# Nanobody contacts with holo-[acyl-carrier-protein] synthase

The starting design is a nanobody that sits against bacterial holo-[acyl-carrier-protein] synthase, with its CDR3 loop lying between a helix and neighbouring strands and its CDR1 loop alongside. All structures and outcomes here are computed predictions, and none has been measured in the laboratory.

Target sequence: MILGLGTDLIEIERIERSYRRFGHSFLNRVYTPGEIAYCMAKKNYAESLAARFAAKEAGAKALGTGISRGVNWREFEVRRAPGQRPELHLHGRAAQIAARLGIRRLSLSLSHSRTTSIAVVVAED

Starting nanobody: QLQLVESGGGLVQAGGSMRLSCAASRNLDGYVVGWHRQAPGKQRELVAKIDDDGTYYADSVKGRFTISRDNTKNTVYLQMNSLKVEDTAVYYCAARVRYIPVSYWGQGTQVTVSS

Modelled complex:
Amino acid sequence: MILGLGTDLIEIERIERSYRRFGHSFLNRVYTPGEIAYCMAKKNYAESLAARFAAKEAGAKALGTGISRGVNWREFEVRRAPGQRPELHLHGRAAQIAARLGIRRLSLSLSHSRTTSIAVVVAED
Amino acid sequence: QLQLVESGGGLVQAGGSMRLSCAASRNLDGYVVGWHRQAPGKQRELVAKIDDDGTYYADSVKGRFTISRDNTKNTVYLQMNSLKVEDTAVYYCAARVRYIPVSYWGQGTQVTVSS
């Protein structure tokens, strides 16, 4: 049974501007060290950062929490093994909420155009 | 919520065998289930775990302990062979979803290995 669904769109340039403006202060607030290492190794780092930003927003919507009141950006972490689909891993309060809701499966899908990234998250029991 | 109940602990002589059971209140599909132990004055340590992809064993128990799952009974087992005095501990069953690091714990079962 679907317990939640979230989707988010983000302009890649908005993420790139945030990084240019605030540097690692922005990155460390929003992303885990693993996400930073993964994204910044790519030529198109802004696209990868934007996809993960959208995934965090979509994940928060799927839980019904938003990014607010003790649920932080870094509590939603995108991990991707070579040749595999991206996965959404939860931490902190987000993880406790998900366990209390009885979520057993989180599905994440990412896509992009040249200018925009989208993420979809489905939470299931 | 998911509830876990351990059984099968007790007193056993060194070199002996024992099987622990962890009965779940519902289906364990999608869960990572593990056995942990805590000896007096020691930190709790992972002993073995099982998920849909396979099994894992701590080095201290490899070749002696076997974890298995019976999905028809919602139960995970720990077969412990060639027991040593240093295996004496309270053994806990724990379950969690792989990408949600919040575990459900049982109450534990005492295993005492006498020389």

Numbering is sequential along each chain. The binder's Asn27, Asp29 and Tyr31 in CDR1, together with Val97 in CDR3, gather around the target's Arg104. Further along CDR3, Arg98 and Tyr99 meet the target's strands, while Ile100, Pro101, Val102 and Tyr104 reach its alanine-rich helix.

## Around the target's Arg104

What happens when the binder has tyrosine in place of Asn27 and phenylalanine in place of Tyr104?

The pair is predicted to be harmful. In the starting design, Asn27 hydrogen-bonds through its backbone to the target's Arg104, and Tyr104 bonds to the backbone of the target's Ala99. Phenylalanine lacks the hydroxyl for that second bond, which may matter, but the variant's placement is uncertain and neither mutation can be blamed alone.

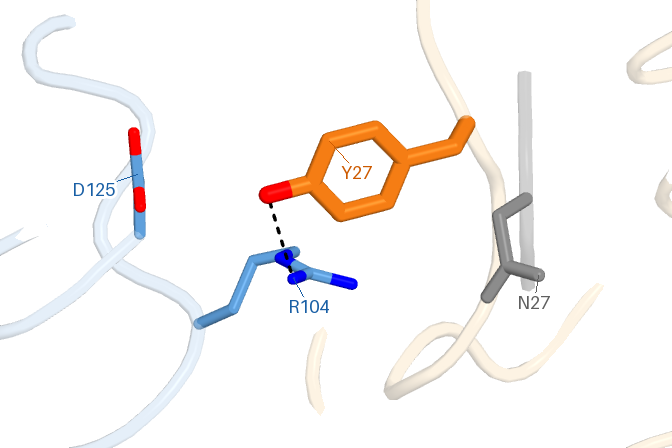
Tyrosine (orange) in place of the binder's Asn27 (gray), with the target's Arg104 and Asp125 in blue. In every panel, a dashed line is a polar contact in that particular model; only those that persist from model to model count as bonds in the text.

How does the starting design fare with glutamate in place of Val97?

This mutation is also predicted to be harmful. Valine rests against the target's Arg104, whose long side chain offers a nonpolar stem as well as a charged tip. Glutamate might seem a natural partner, but no reliable complex emerges, suggesting that this spot suits nonpolar contact better than charge.

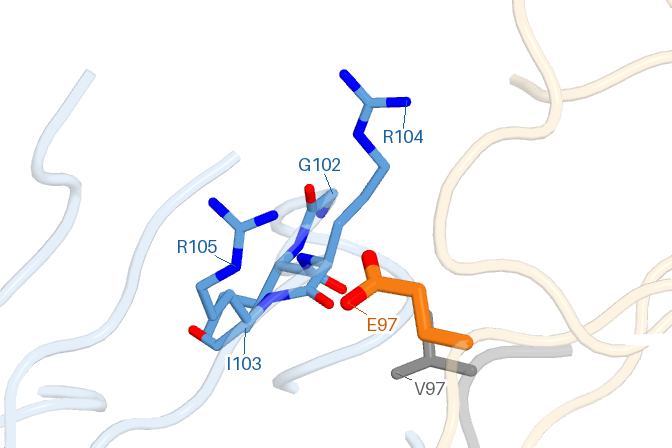
Glutamate in place of Val97, overlaid on the earlier pose beside the target's Ile103, Arg104 and Arg105.

## CDR3 between the strands and the helix

What does leucine in place of Tyr99 do?

It is predicted to be very harmful. The binder's tyrosine lies against the target's His89, Arg105 and Leu106, hydrogen-bonds to the Leu106 backbone, and pairs backbone to backbone with Leu90. The leucine variant cannot be placed with confidence, perhaps because a purely hydrocarbon side chain is a poor match for this partly polar site.

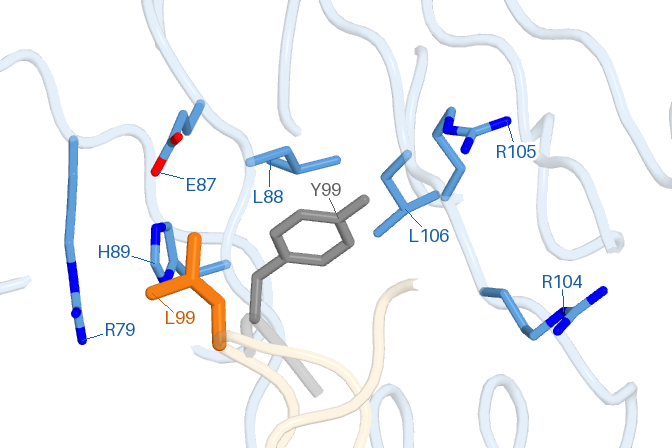
Leucine in place of Tyr99, overlaid on the earlier pose near the target's His89, Arg105 and Leu106.

And histidine in place of Tyr99, together with leucine in place of Val102?

The prediction is again very harmful, and the binding arrangement is unresolved. Histidine keeps a ring but lacks tyrosine's reach toward the target's Leu106 backbone. Val102 nestles against the target's Ala95, Gln96 and Ala99, where the longer leucine could crowd the helix. Either change might be responsible.

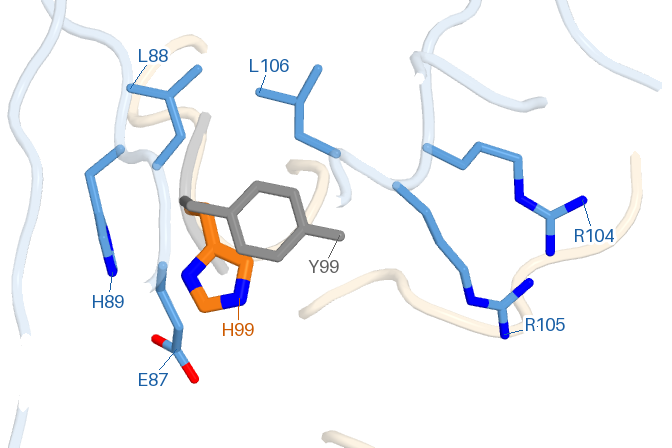
Histidine in place of Tyr99, with the target's His89, Arg105 and Leu106.

What follows from aspartate in place of Ile100 and tyrosine in place of Val102?

Together they are predicted to be strongly harmful. Ile100 fills a hydrophobic patch formed by the target's Ala95, Ala98 and Ile103, and Val102 covers the adjoining helix surface. Burying a charge at one and adding a bulky ring at the other could both be costly, though no dependable structure is available to confirm either.

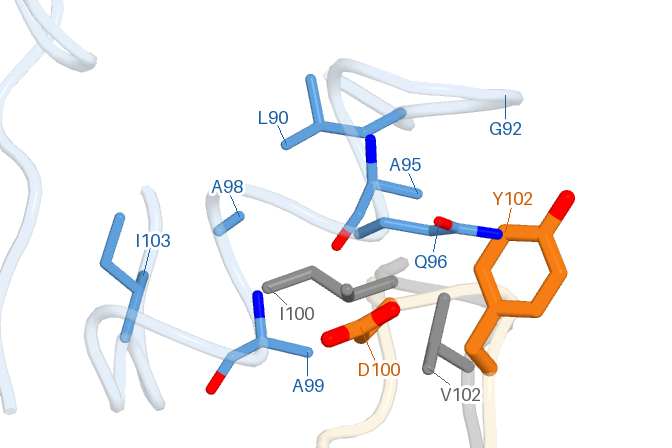
Aspartate in place of Ile100 and tyrosine in place of Val102, overlaid on the earlier pose by the target's Ala95, Ala99 and Ile103.

How about tyrosine in place of Arg98 with valine in place of Tyr99?

This trial is predicted to be very harmful and leaves the binder's position uncertain. Arg98 forms a salt bridge with the target's Glu87, which neutral tyrosine cannot reproduce. Valine, meanwhile, removes both the ring and the hydroxyl at binder position 99. The two effects cannot be separated here.

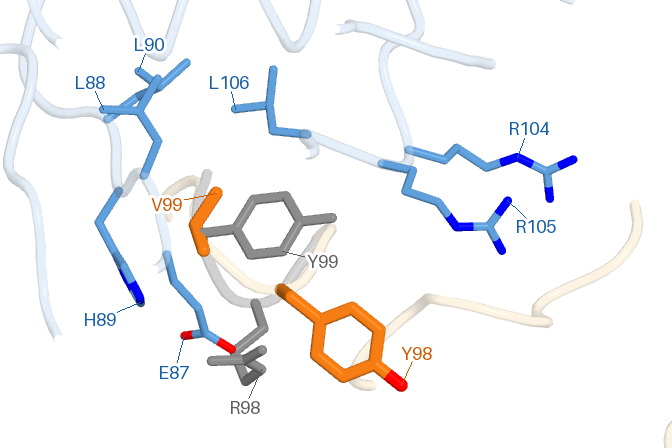
Tyrosine in place of Arg98 and valine in place of Tyr99, overlaid on the earlier pose near the target's Glu87, His89 and Leu106.

What is the effect of threonine in place of Tyr99?

It is predicted to be very helpful, and this variant replaces the start as the best design so far. Threonine keeps the contact with the target's His89 and the backbone bond to Leu90, while giving up tyrosine's contacts with Arg105 and Leu106. The binder's Ile100 now reaches the target's Leu106, and Pro101 eases away from the target's Ala95. A side chain that is both compact and polar may let the loop settle better, even though it touches less of the target itself.

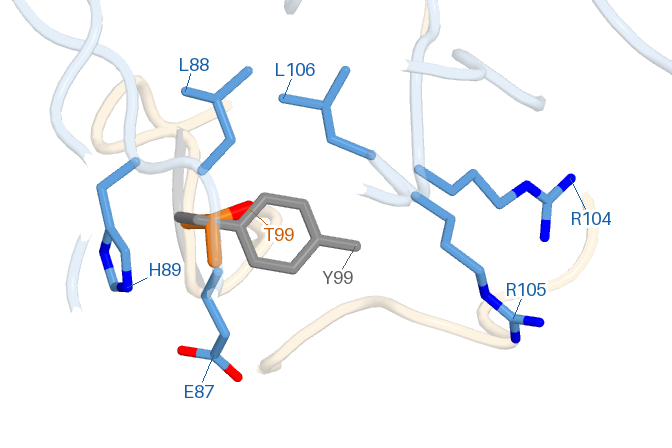
Threonine in place of Tyr99, with the target's His89, Arg105 and Leu106.

With Thr99 carried forward, what comes of tryptophan in place of Asp29 and methionine in place of Ile100?

The combination is predicted to be very harmful. Asp29 bonds through its backbone to the target's Arg104, and Ile100 fits among the target's Ala95, Ala98, Ile103 and Leu106. Tryptophan might disturb CDR1, or flexible methionine might fill the patch less snugly. Without a trustworthy complex, both remain guesses.

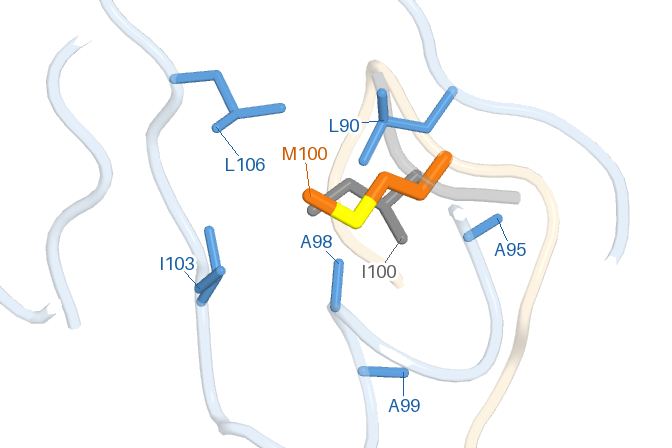
Methionine in place of Ile100, among the target's Ala95, Ala98, Ile103 and Leu106.

## The target's charged residues, Glu87 and Arg104

How does glutamate in place of Val97 fare in the design with Thr99?

Here it is predicted to be very harmful. Valine still leans on the target's Arg104 in the best design so far, and its replacement again leaves no well-defined complex. A nearby opposite charge seems insufficient to repay the cost of stripping water from glutamate.

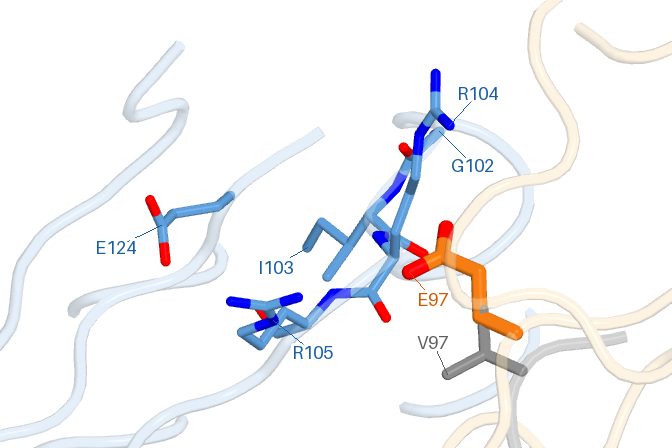
Glutamate in place of Val97, overlaid on the earlier pose near the target's Arg104, Arg105 and Glu124.

What happens with asparagine in place of Arg98?

A strongly harmful effect is predicted, with no settled placement for the binder. Asparagine is polar but short and neutral, so it cannot preserve the salt bridge to the target's Glu87. Since nothing else is mutated, that lost pairing is a plausible cause.

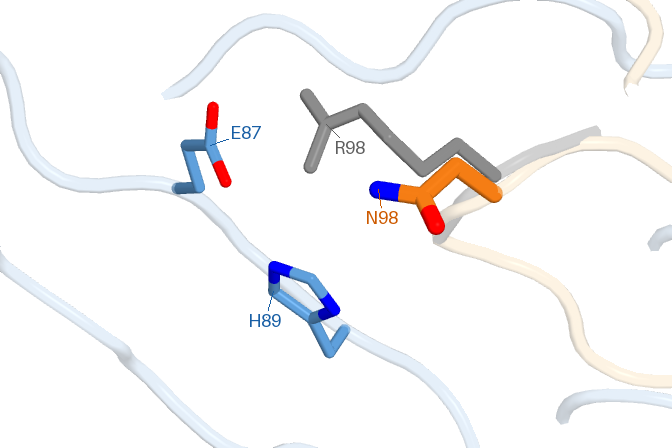
Asparagine in place of Arg98, with the target's Glu87 and His89.

And with isoleucine in place of Arg98?

This too is predicted to be very harmful, and the complex is again uncertain. Isoleucine offers the target's Glu87 neither a charge nor a side-chain hydrogen bond. With polar and hydrophobic replacements both faring badly, arginine's charge and reach are probably what count.

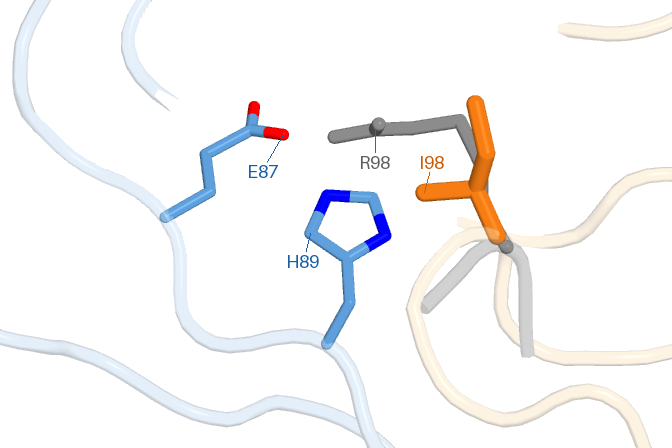
Isoleucine in place of Arg98, beside the target's Glu87 and His89.

In CDR1, what does phenylalanine in place of Tyr31 do?

Removing the hydroxyl is predicted to be harmful. Both rings lie against the target's Arg104, so the contacts do not explain the difference.

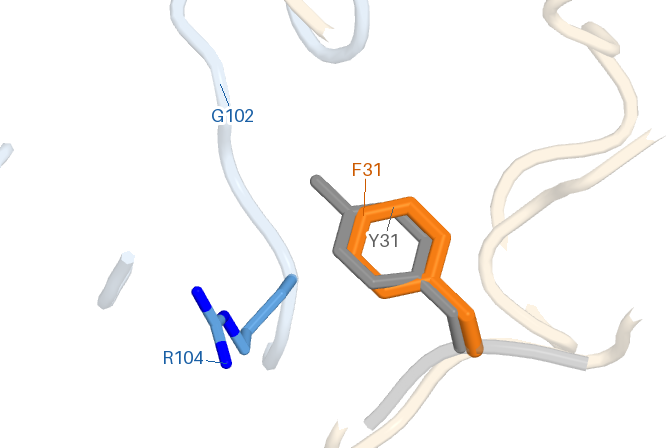
Phenylalanine in place of Tyr31, with the target's Gly102 and Arg104.

## The middle of CDR3

How does the design respond to tyrosine in place of Ile100?

The mutation is predicted to be very harmful. Isoleucine sits between the target's helix, at Ala95 and Ala98, and its Ile103 and Leu106. The variant has no convincing docked arrangement, which suggests that a long, flat ring with a polar tip does not fit this aliphatic patch.

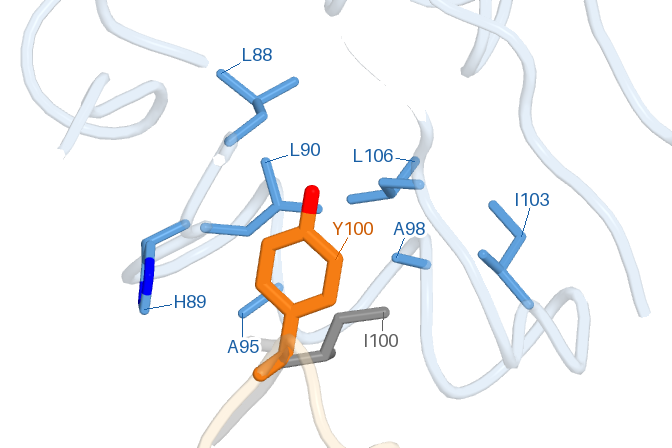
Tyrosine in place of Ile100, overlaid on the earlier pose among the target's Ala95, Ala98, Ile103 and Leu106.

What about valine in place of Thr99?

Small as it is, this change is predicted to be very harmful. Threonine touches the target's His89 and shares a backbone bond with Leu90, whereas the valine variant cannot be reliably positioned. The side chains have nearly the same shape, with a methyl replacing a hydroxyl, so small size alone seems not to be enough. The hydroxyl may favor the loop's shape or its contact with water, but it shows no hydrogen bond to the target.

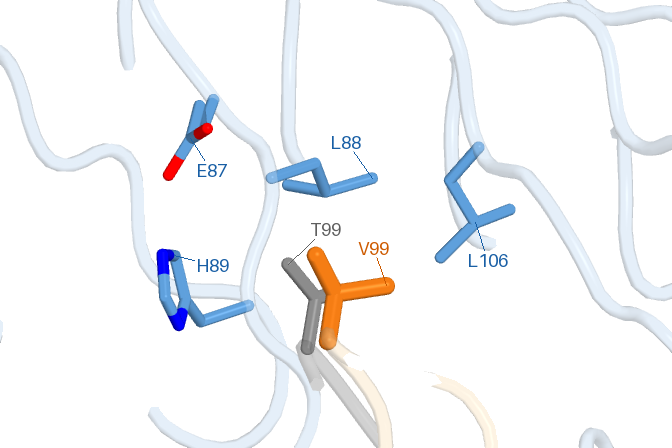
Valine in place of Thr99, overlaid on the earlier pose by the target's Glu87, Leu88, His89 and Leu106.

## CDR1 and binder position 101

What results from tyrosine in place of Arg26 and tyrosine in place of Pro101?

The pair is predicted to be very harmful. Beforehand, Arg26 lies near the like charge of the target's Arg104, and Pro101 only grazes the target's Leu90 and Ala95. Afterward the nanobody is modelled in a different pose: Tyr26 meets the target's Arg69, while Tyr101 contacts its Arg17, Ser18, Arg21 and Phe22, with hydrogen bonds to Ser18 and Arg21. One or both rings may be hard to accommodate at the original site.

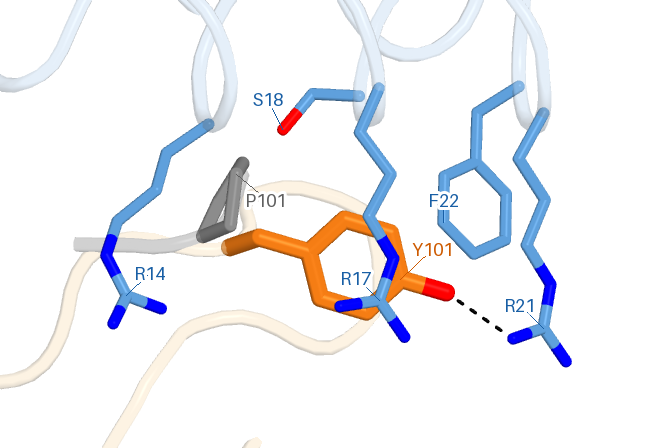
Tyrosine in place of Pro101, with the old binder overlaid on the new pose near the target's Arg17, Ser18, Arg21 and Phe22.

What do tryptophan in place of Asp29 and tyrosine in place of Gly30 do?

They are predicted to be strongly harmful, leaving the binding geometry in doubt. Asp29 supplies a backbone bond to the target's Arg104, which Gly30 just brushes. Adjacent large rings could crowd that arginine, or the loop may need glycine's flexibility.

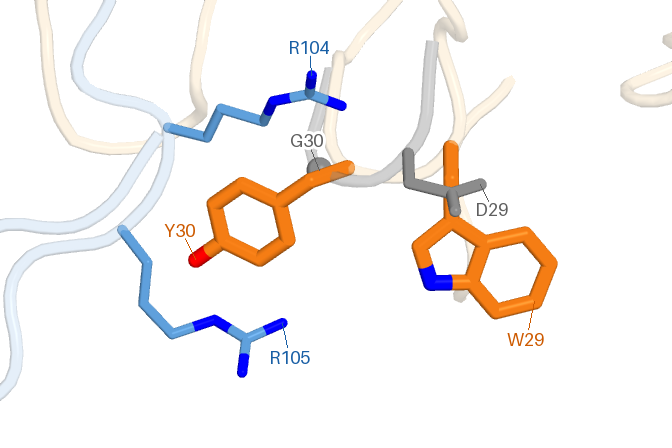
Tryptophan in place of Asp29 and tyrosine in place of Gly30, overlaid on the earlier pose by the target's Arg104 and Arg105.

What happens with aspartate in place of Arg26 and arginine in place of Asp29?

This exchange is predicted to be helpful, and both mutations join Thr99 in the best design so far. At binder position 26, a like charge near the target's Arg104 gives way to a salt bridge. Arg29 keeps the backbone bond to Arg104 and adds a hydrogen bond to the backbone of the target's Asp125, although it brings its own positive charge close to Arg104. The gains appear to outweigh that repulsion, but the credit belongs to the pair.

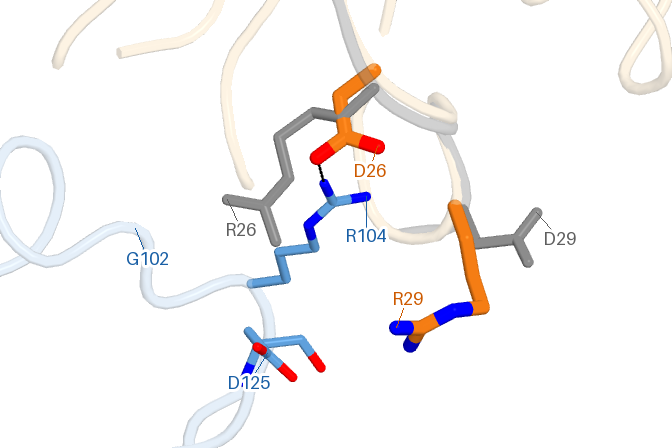
Aspartate in place of Arg26 and arginine in place of Asp29, with the target's Arg104 and Asp125.

On that design, what is the effect of aspartate in place of Pro101?

The mutation is predicted to be helpful and is kept. Proline rests against the target's Leu90 but has no backbone NH to donate. Aspartate makes a backbone-to-backbone hydrogen bond with Leu90 and also bonds to His91 in the adjoining target loop. The benefit may therefore come from both the freed backbone and the new side chain.

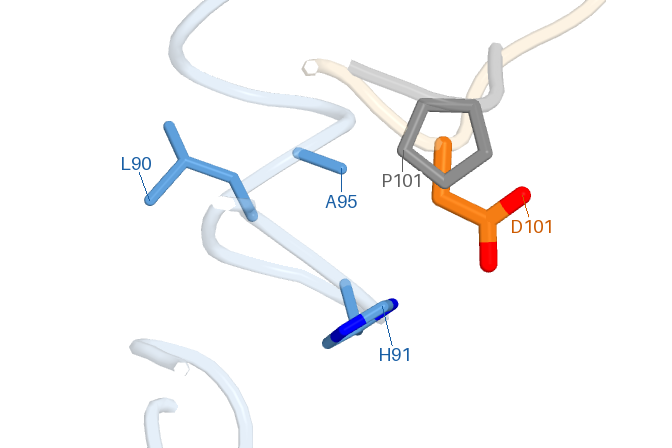
Aspartate in place of Pro101, with the target's Leu90, His91 and Ala95.

## The interface as a whole

The best design overall carries Asp26, Arg29, Thr99 and Asp101. It is predicted to be far better than the start, and its interface is modelled with confidence.

Final nanobody: QLQLVESGGGLVQAGGSMRLSCAASDNLRGYVVGWHRQAPGKQRELVAKIDDDGTYYADSVKGRFTISRDNTKNTVYLQMNSLKVEDTAVYYCAARVRTIDVSYWGQGTQVTVSS

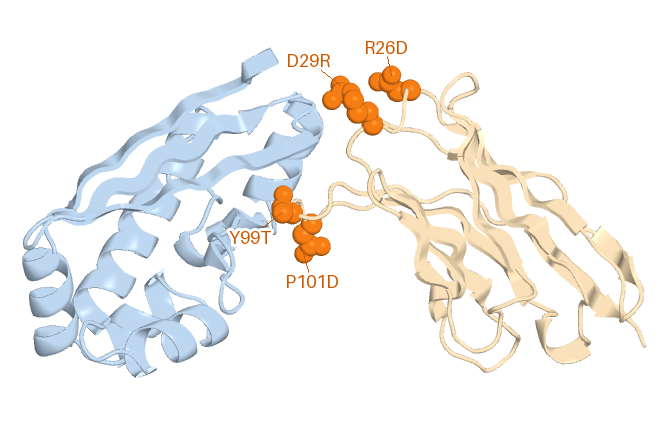
The final complex, with the target pale blue, the binder pale orange and the side chains that differ from the start as orange spheres.

The predictions favor a binder whose CDR3 follows the target strand containing Glu87 and Leu90. That means a long, positive Arg98 for the salt bridge, a small, hydroxyl-bearing Thr99, and an Asp101 that reaches the target's His91, with the backbones of positions 99 and 101 both bonded to Leu90. Against the target's helix, they favor the branched, nonpolar Ile100 and Val102, although Val102 is never mutated alone.

Around the target's Arg104, the favored arrangement combines nonpolar Val97, the Tyr31 ring with its hydroxyl, backbone bonds from positions 27 and 29, and acidic Asp26 introduced together with Arg29. The predictions argue against glutamate at binder position 97, loss of the charge at 98, leucine or valine at 99, and tyrosine at 100. Aspartate or methionine at 100, and added aromatic bulk in CDR1 or at 101 and 102, also call for caution, though that evidence comes only from paired mutations.